The target was a bacterial pyridoxamine 5'-phosphate oxidase N-terminal domain-containing protein.

Target sequence: MDYTVNSSGASITPLAALPFAPLGGQPGFDAEALDSFLADTRIATFTYVRKDGRPNAAPLWYTYRDGVMLFVVSTGSDKHRALQRDDRVCVSVQDERPPYRAVIVDGRVELVDLGTDGTLSKAMAVKYFGKLGAAEYDKISAADREATGQTLIRLVPERVKGFDNTKAINKALLGFVRLRDRLPIPRRWL

Starting binder: DDEESDAEYRARKQRYQRAKKAFSRAFKRHEKRGGDPKDDEEFMEALREYLRQSRDLFQDSSRRRR

Structure prediction before any mutation:
């Protein structure tokens, strides 16, 4: 399945092809830096519209393919049902330690029924847990996937904004940050 | 009704945090023991629980949706 092409054969616009709107006078991402940042293993904050019209935000895993952010949820979950009512979203991904970077995407979603096909969720498990974790993930998730199915959420972007503070930071400090990030405990486990 | 309550979300987050801490401890004990992680029963059970709670929180899995 080509996860980035809709049923009419049109591709979703890659995020790096949209104009980037820098926030607060800070440097923005160039296309290569944006793709690299989003391709890393990160948690997205996924904001959507509740039944009463109020925003709700939740963390989600995502994968990044051909410039498109993709999410997987259980079919019939709260988010799936909310998005069927109102497809407007705001998705953000950020660094939590200096130098701060953030990508914020306003847009809508397209929902695709995956049924019991676990191919994408297995690929996501490898991304977040590595091969050992993904093998165990498949064992623990198969029954739920067979019972409820999964839904693909494709982010259709309208605006990309944020900042990339690595452009404003000197090389010595950036070297220290990279050394810090090589500590023996994977950051995703903390 | 399609909205998780604050209490339900707090419960999911608490289970995740407990599983994460338990896995961190099991990982450190495994490092001291050595050997193949797949043969370390304590490590593997902690890993499975961490995976369950991670999936529940970060992939919006639903086993109780009406």
């Amino acid at each position: 399945m080509d996860y980035t092409v809709n049923s009419s054969g049109a591709s979703i616009t890659p995020l790096a092809a949209l104009p980037f709107a820098p926030l607060g006078g800070q440097p923005g991402f160039d296309a290569e830096a944006l793709d690299s940042f989003l391709a890393d293993t990160r948690i997205a904050t996924f904001t959507y519209v509740r039944k009463d019209g109020r925003p709700n935000a939740a963390p989600l895993w995502y994968t990044y393919r051909d410039g498109v952010m993709l999410f997987v949820v259980s079919t019939g979950s709260d988010k799936h049902r909310a998005l069927q009512r109102d497809d407007r979203v705001c998705v953000s991904v950020q660094d939590e330690r200096p130098p701060y970077r953030a990508v914020i995407v306003d847009g809508r979603v397209e929902l695709v029924d995956l049924g019991t096909d676990g191919t994408l969720s297995k690929a996501m498990a490898v991304k977040y847990f590595g091969k050992l974790g993904a093998a165990e993930y498949d064992k623990i998730s198969a029954a739920d996937r067979e019972a409820t199915g999964q839904t693909l959420i494709r982010l259709v972007p309208e605006r990309v904004k944020g900042f990339d503070n690595t452009k404003a930071i000197n090389k010595a400090l950036l070297g220290f940050v990279r050394l810090r990030d090589r500590l023996p405990i994977p950051r995703r486990w903390l | 009704d399609d909205e998780e309550s604050d209490a339900e979300y707090r419960a999911r987050k608490q289970r995740y945090q407990r599983a994460k801490k338990a896995f961190s401890r099991a990982f450190k004990r495994h490092e001291k023991r050595g050997g193949d992680p797949k043969d370390d029963e304590e490590f593997m059970e902690a890993l499975r629980e961490y995976l369950r709670q991670s999936r529940d929180l970060f992939q919006d899995s639903s086993r109780r949706r009406r």

Nothing was measured at the bench; all structures and effects on binding were model predictions.

## Mutant 1

D2P/K20L/R55F/Q59Y changed four binder residues. Asp2 had grazed the target's Lys51, Asp78 and Arg81, and Lys20 had contacted its Leu190. Arg55 had formed a salt bridge with target Asp144, and Gln59 a hydrogen bond with Tyr137. Predicted affinity fell below the baseline, the starting design. The mutant could not be placed reliably, leaving the cause open.

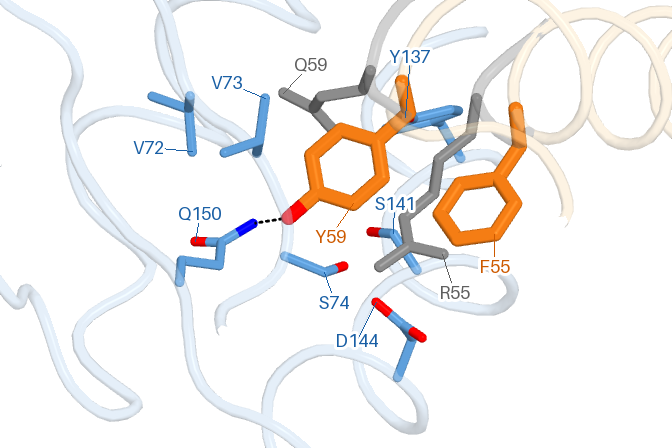
Q59Y and R55F with target Val72, Tyr137 and Asp144; old side chains are gray, new ones orange and target residues blue. Each close-up shows one of several predicted models, with close polar atoms joined by dashes; a bond that most other predictions lack is treated as absent in the text.

## Mutant 2

In R55L/F58N/S62D/R63S, the binder's Arg55 had paired with target Asp144, and Phe58 had rested against Ile43, Pro59 and Trp61. Ser62's backbone had hydrogen-bonded to target Ser74, while Arg63 had no lasting partner. Predicted binding was far worse than the baseline's. No dependable pose emerged, though putting a small polar amide at the hydrophobic position 58 was a plausible cause.

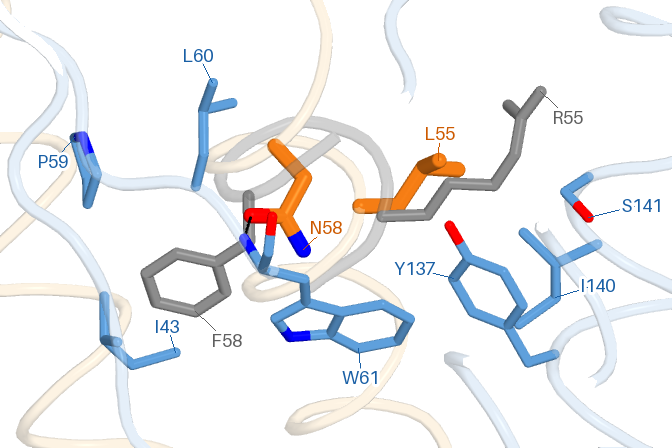
R55L and F58N with target Ile43, Pro59, Trp61 and Tyr137.

## Mutant 3

Y9F/R55F/S61P replaced Tyr9, which had brushed target Pro59, Ser61, which had brushed target Ser74, and Arg55, the partner of Asp144. The modelled interaction was essentially unaffected. Phe9 settled against Pro59, and Phe55 kept arginine's packing on target Tyr137, Ser141 and Asp144. The salt bridge thus seemed dispensable here, and R55F alone was unlikely to explain mutant 1.

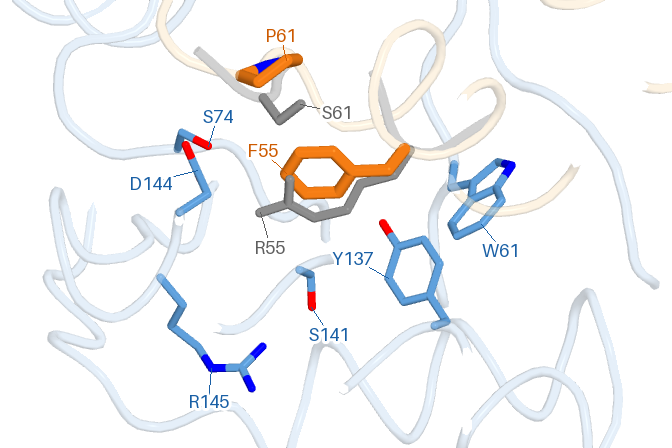
R55F and S61P with target Ser74, Tyr137, Ser141 and Asp144.

## Mutant 4

Q59H altered the residue just past the binder's second helix, where glutamine had touched target Trp61 and hydrogen-bonded to Tyr137. The mutant was predicted to bind more tightly and became the baseline. His59 kept Trp61, reached Val72 and Val73, and hydrogen-bonded to Ser74, while neighbouring Asp60 gained a backbone bond to Ser74. A ring able both to pack and to hydrogen-bond apparently suited this target strand, outweighing bonds lost by binder Glu3 and Glu4.

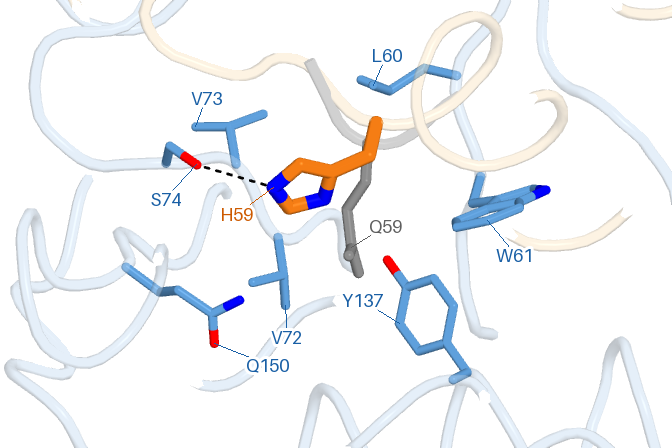
Q59H with target Trp61, Val72, Val73, Ser74 and Tyr137.

## Mutant 5

S61P changed a binder loop serine that had skimmed target Ser74, Ser77 and Asp144. Computed affinity roughly matched the baseline. Proline stayed in light contact with both serines, suggesting that the loop tolerated a rigid residue without needing one.

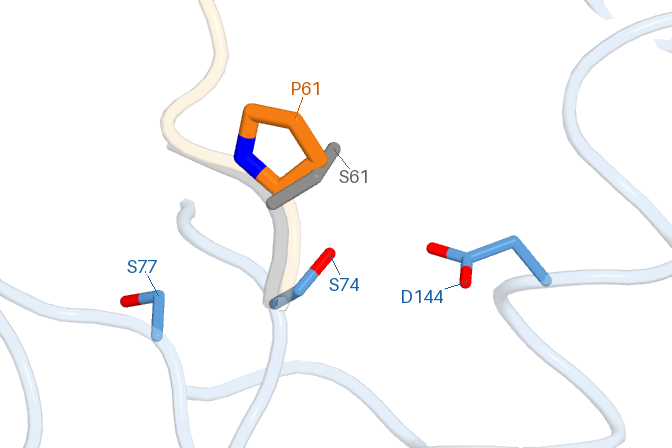
S61P with target Ser74, Ser77 and Asp144.

## Mutant 6

R10E reversed a charge on the binder's first helix, where Arg10 had no regular target contact. Predicted binding was on par with the baseline. Glu10 also stayed clear of the target, which probably explained the indifference.

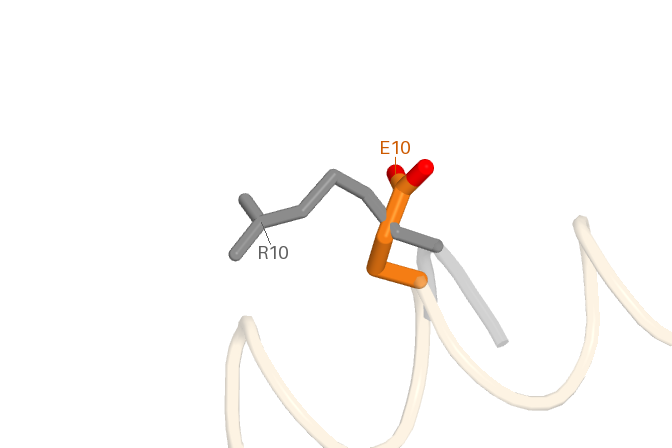
R10E, with no target residue near enough to draw.

## Mutant 7

In F27V/D60L/S62H/R63Y, the binder's Asp60 had hydrogen-bonded to target Ser74, Ser77 and Lys79 and formed a salt bridge with that lysine. Arg63 had paired with target Asp78, Ser62 had touched only lightly, and Phe27 had no steady contact. The model disfavoured this mutant. Leu60 merely packed against Val72 and Val73, Tyr63 lay on Asp78 without a charge to offer, and His62 was disengaged. Losing the polar network was the likely cost, although no mutation was isolated.

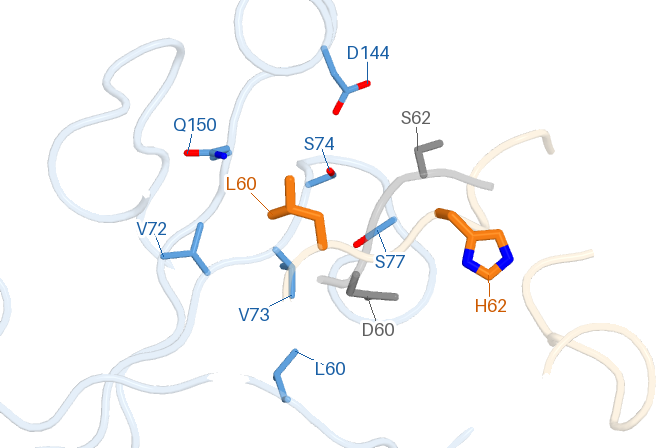
D60L and S62H with target Val72, Val73, Ser74 and Ser77.

## Mutant 8

K20R/K28P/L47N replaced two binder lysines now clear of the target, along with Leu47, which had leaned on target Leu132. It was predicted to bind far more loosely, and its position on the target was uncertain. Proline could have disrupted the first helix, or asparagine could have spoiled the leucine-to-leucine contact.

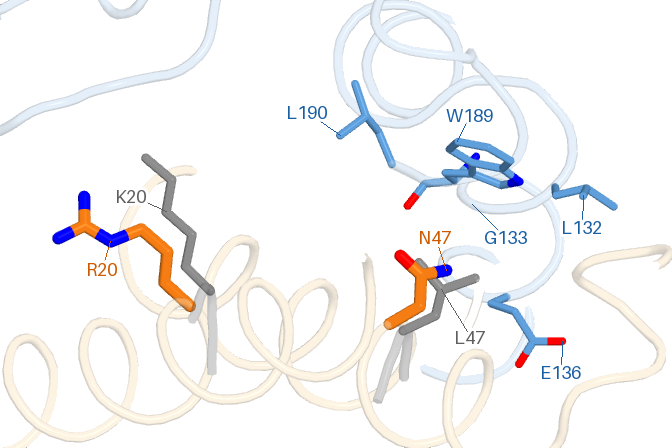
L47N and K20R with target Leu132, Glu136, Trp189 and Leu190.

## Mutant 9

Y50F/S61P/S62I changed the binder's Tyr50, which had packed against target Phe129, and two serines at the edge of the target's Ser74–Ser77 stretch. Predicted affinity rose, and all three mutations entered the baseline. Phe50 retained Phe129, and Ile62 made new nonpolar contact with Gly76 and Thr148. Since S61P alone had been neutral, the gain probably came from isoleucine's added packing, the more hydrophobic ring at 50, or both.

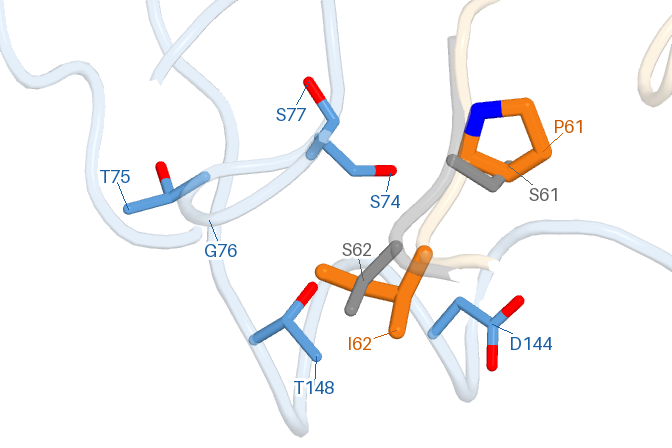
S62I and S61P with target Ser74, Gly76, Ser77 and Thr148.

## Mutant 10

R25E reversed the charge of a first-helix arginine with no persistent target partner. Modelled binding was about equal to the baseline's. Glu25 found no partner either, so charge here seemed to matter little.

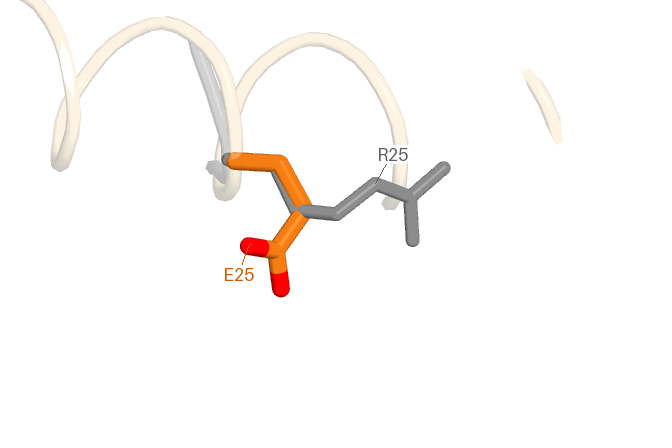
R25E, with no target residue within drawing range.

## Mutant 11

F58H replaced the binder ring that had sat against target Ile43, Pro59 and Trp61 while its backbone bonded to Trp61. The predicted interaction was strongly disfavoured. His58 preserved those contacts, but adjacent His59 lost its hydrogen bonds to target Val72 and Ser74. The smaller, more polar ring presumably fitted this hydrophobic patch poorly and unsettled its neighbour.

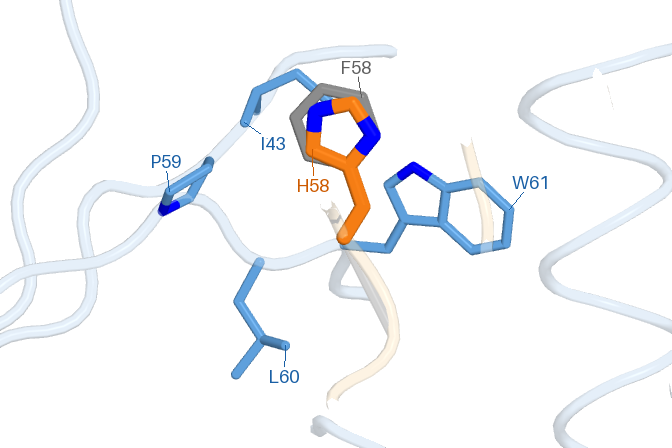
F58H with target Ile43, Pro59, Leu60 and Trp61.

## Mutant 12

R25E/F27A/E45A/Q53A changed four positions on the binder's helices, none in steady contact with the target. The mutant was predicted to bind more tightly and became the baseline. The new residues also stayed off the interface, so contacts offered no explanation. R25E alone had been neutral, and the helix-favouring alanines may have steadied the fold.

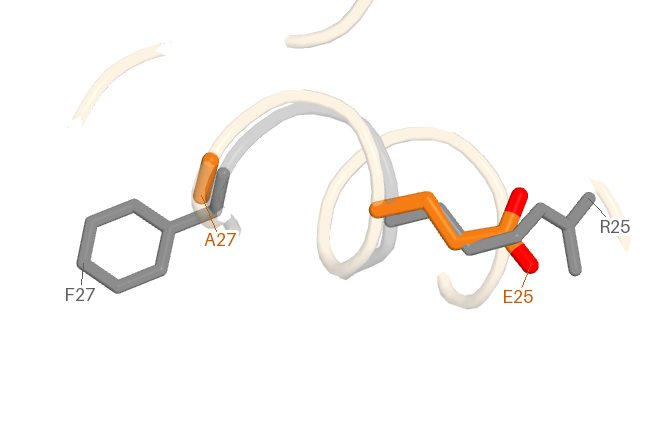
F27A and R25E, with no target residue close enough to show.

## Mutant 13

R10E/R12K/K32A/L57M replaced three binder residues away from the interface, plus Leu57, which had packed against target Pro59. Computed affinity increased, and all four were carried forward. Met57 only grazed Pro59 and binder Tyr9 lost contact with it, while Met44 regained target Leu132. These shifts did not clearly account for the gain, and R10E had made no real difference alone.

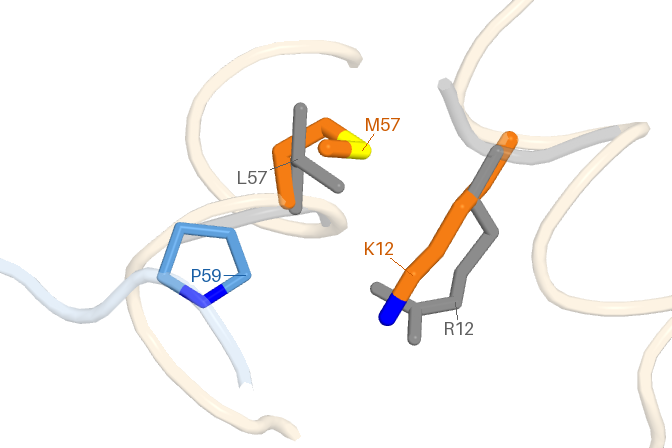
L57M and R12K with target Pro59.

## Mutant 14

D2T altered the binder's N-terminal loop, where Asp2's backbone had hydrogen-bonded to target Arg81. Predicted binding was level with the baseline. Thr2 kept the bond, as might be expected for a main-chain contact.

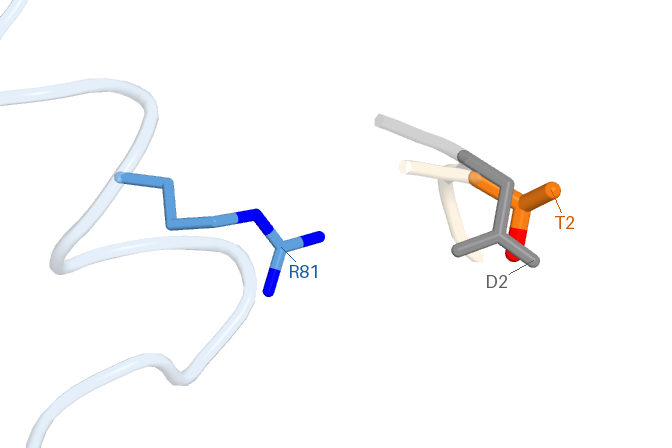
D2T with target Arg81.

## Mutant 15

In F50V/H59Q/I62K, the binder's Phe50 had touched target Phe129, His59 had bonded to Val72 and Ser74, and Ile62 had covered Gly76 and Thr148. The model disfavoured the combination. Val50 no longer reached Phe129, Gln59 returned to Tyr137, and Lys62 lost Thr148. Reverting position 59 probably contributed, given mutant 4, but the other losses could also have mattered.

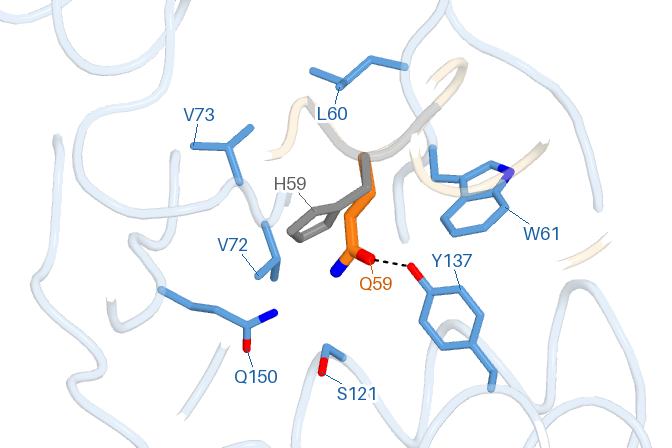
H59Q with target Trp61, Val72, Val73 and Tyr137.

## Mutant 16

F58Q put a flexible amide in place of the binder ring on target Ile43, Pro59 and Trp61. It was predicted to bind more loosely. Gln58 left Ile43 and Pro59 and hydrogen-bonded to the backbone of Trp61 and Val72. The pose shifted, separating binder Leu47 from target Leu132. As with histidine, a polar side chain seemed a poor substitute for hydrophobic packing.

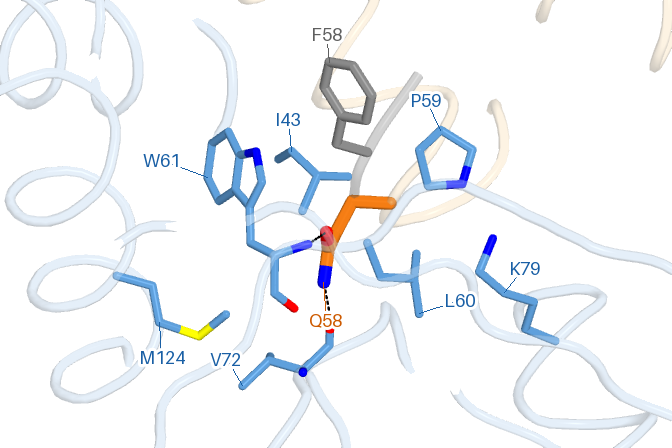
F58Q with target Ile43, Pro59, Trp61 and Val72.

## Mutant 17

In E3R/M44K/L51M/R52L, the binder's Glu3 had lain against target Arg50 and paired with Arg85. Met44 had touched target Leu132 and Glu136, Leu51 had nestled among Phe129, Gly133, Glu136 and Tyr137, and Arg52 had met Ile140. Predicted affinity dropped far below the baseline. Arg3 faced the like charge of Arg50, and Lys44 disengaged. Met51 and Leu52 kept the earlier packing, making the first two mutations the likelier causes.

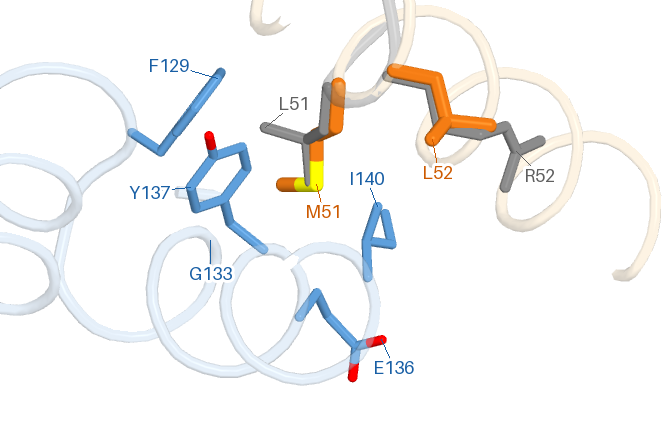
L51M and R52L with target Phe129, Glu136, Tyr137 and Ile140.

## What the target wanted

The best design was mutant 13, predicted to bind far better than the start. It carried R10E/R12K/R25E/F27A/K32A/E45A/Y50F/Q53A/L57M/Q59H/S61P/S62I.

Final binder: DDEESDAEYEAKKQRYQRAKKAFSEAAKRHEARGGDPKDDEEFMAALREFLRASRDMFHDPIRRRR

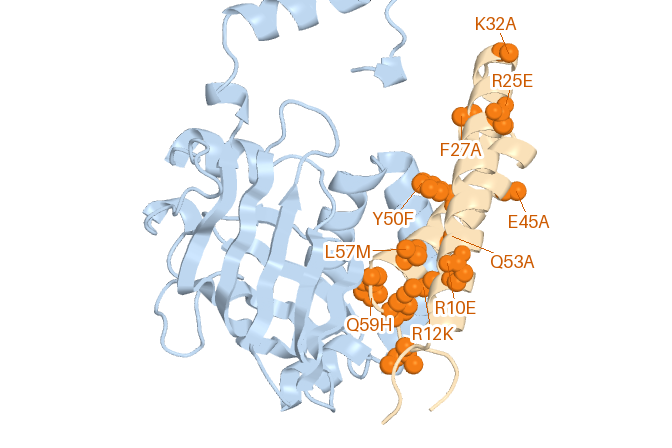
The final complex, with the target pale blue, the binder pale orange and side chains differing from the start as orange spheres.

The predictions most clearly favoured phenylalanine at binder position 58, against target Ile43, Pro59 and Trp61, and histidine at 59, packing and hydrogen-bonding along Val72–Ser74. Evidence from combined mutations also supported aspartate at 60 for target Ser77 and Lys79, isoleucine at 62 for Gly76 and Thr148, and an acid at 3 for Arg50 and Arg85. Hydrophobic side chains at 44, 47, 50 and 51 covered the target helix from Phe129 to Tyr137. Binder Arg48 and Arg55 paired with target Glu136 and Asp144, though phenylalanine appeared acceptable at 55.

Positions 2, 10, 25 and 61 tolerated the single mutations tried, and mutants bearing alanines away from the interface were predicted to improve. The predictions argued firmly against polar residues at 58. More tentatively, they discouraged polar residues at 44 and 47, a small side chain at 50, loss of the acid at 60, positive charge at 3 and proline within the first helix.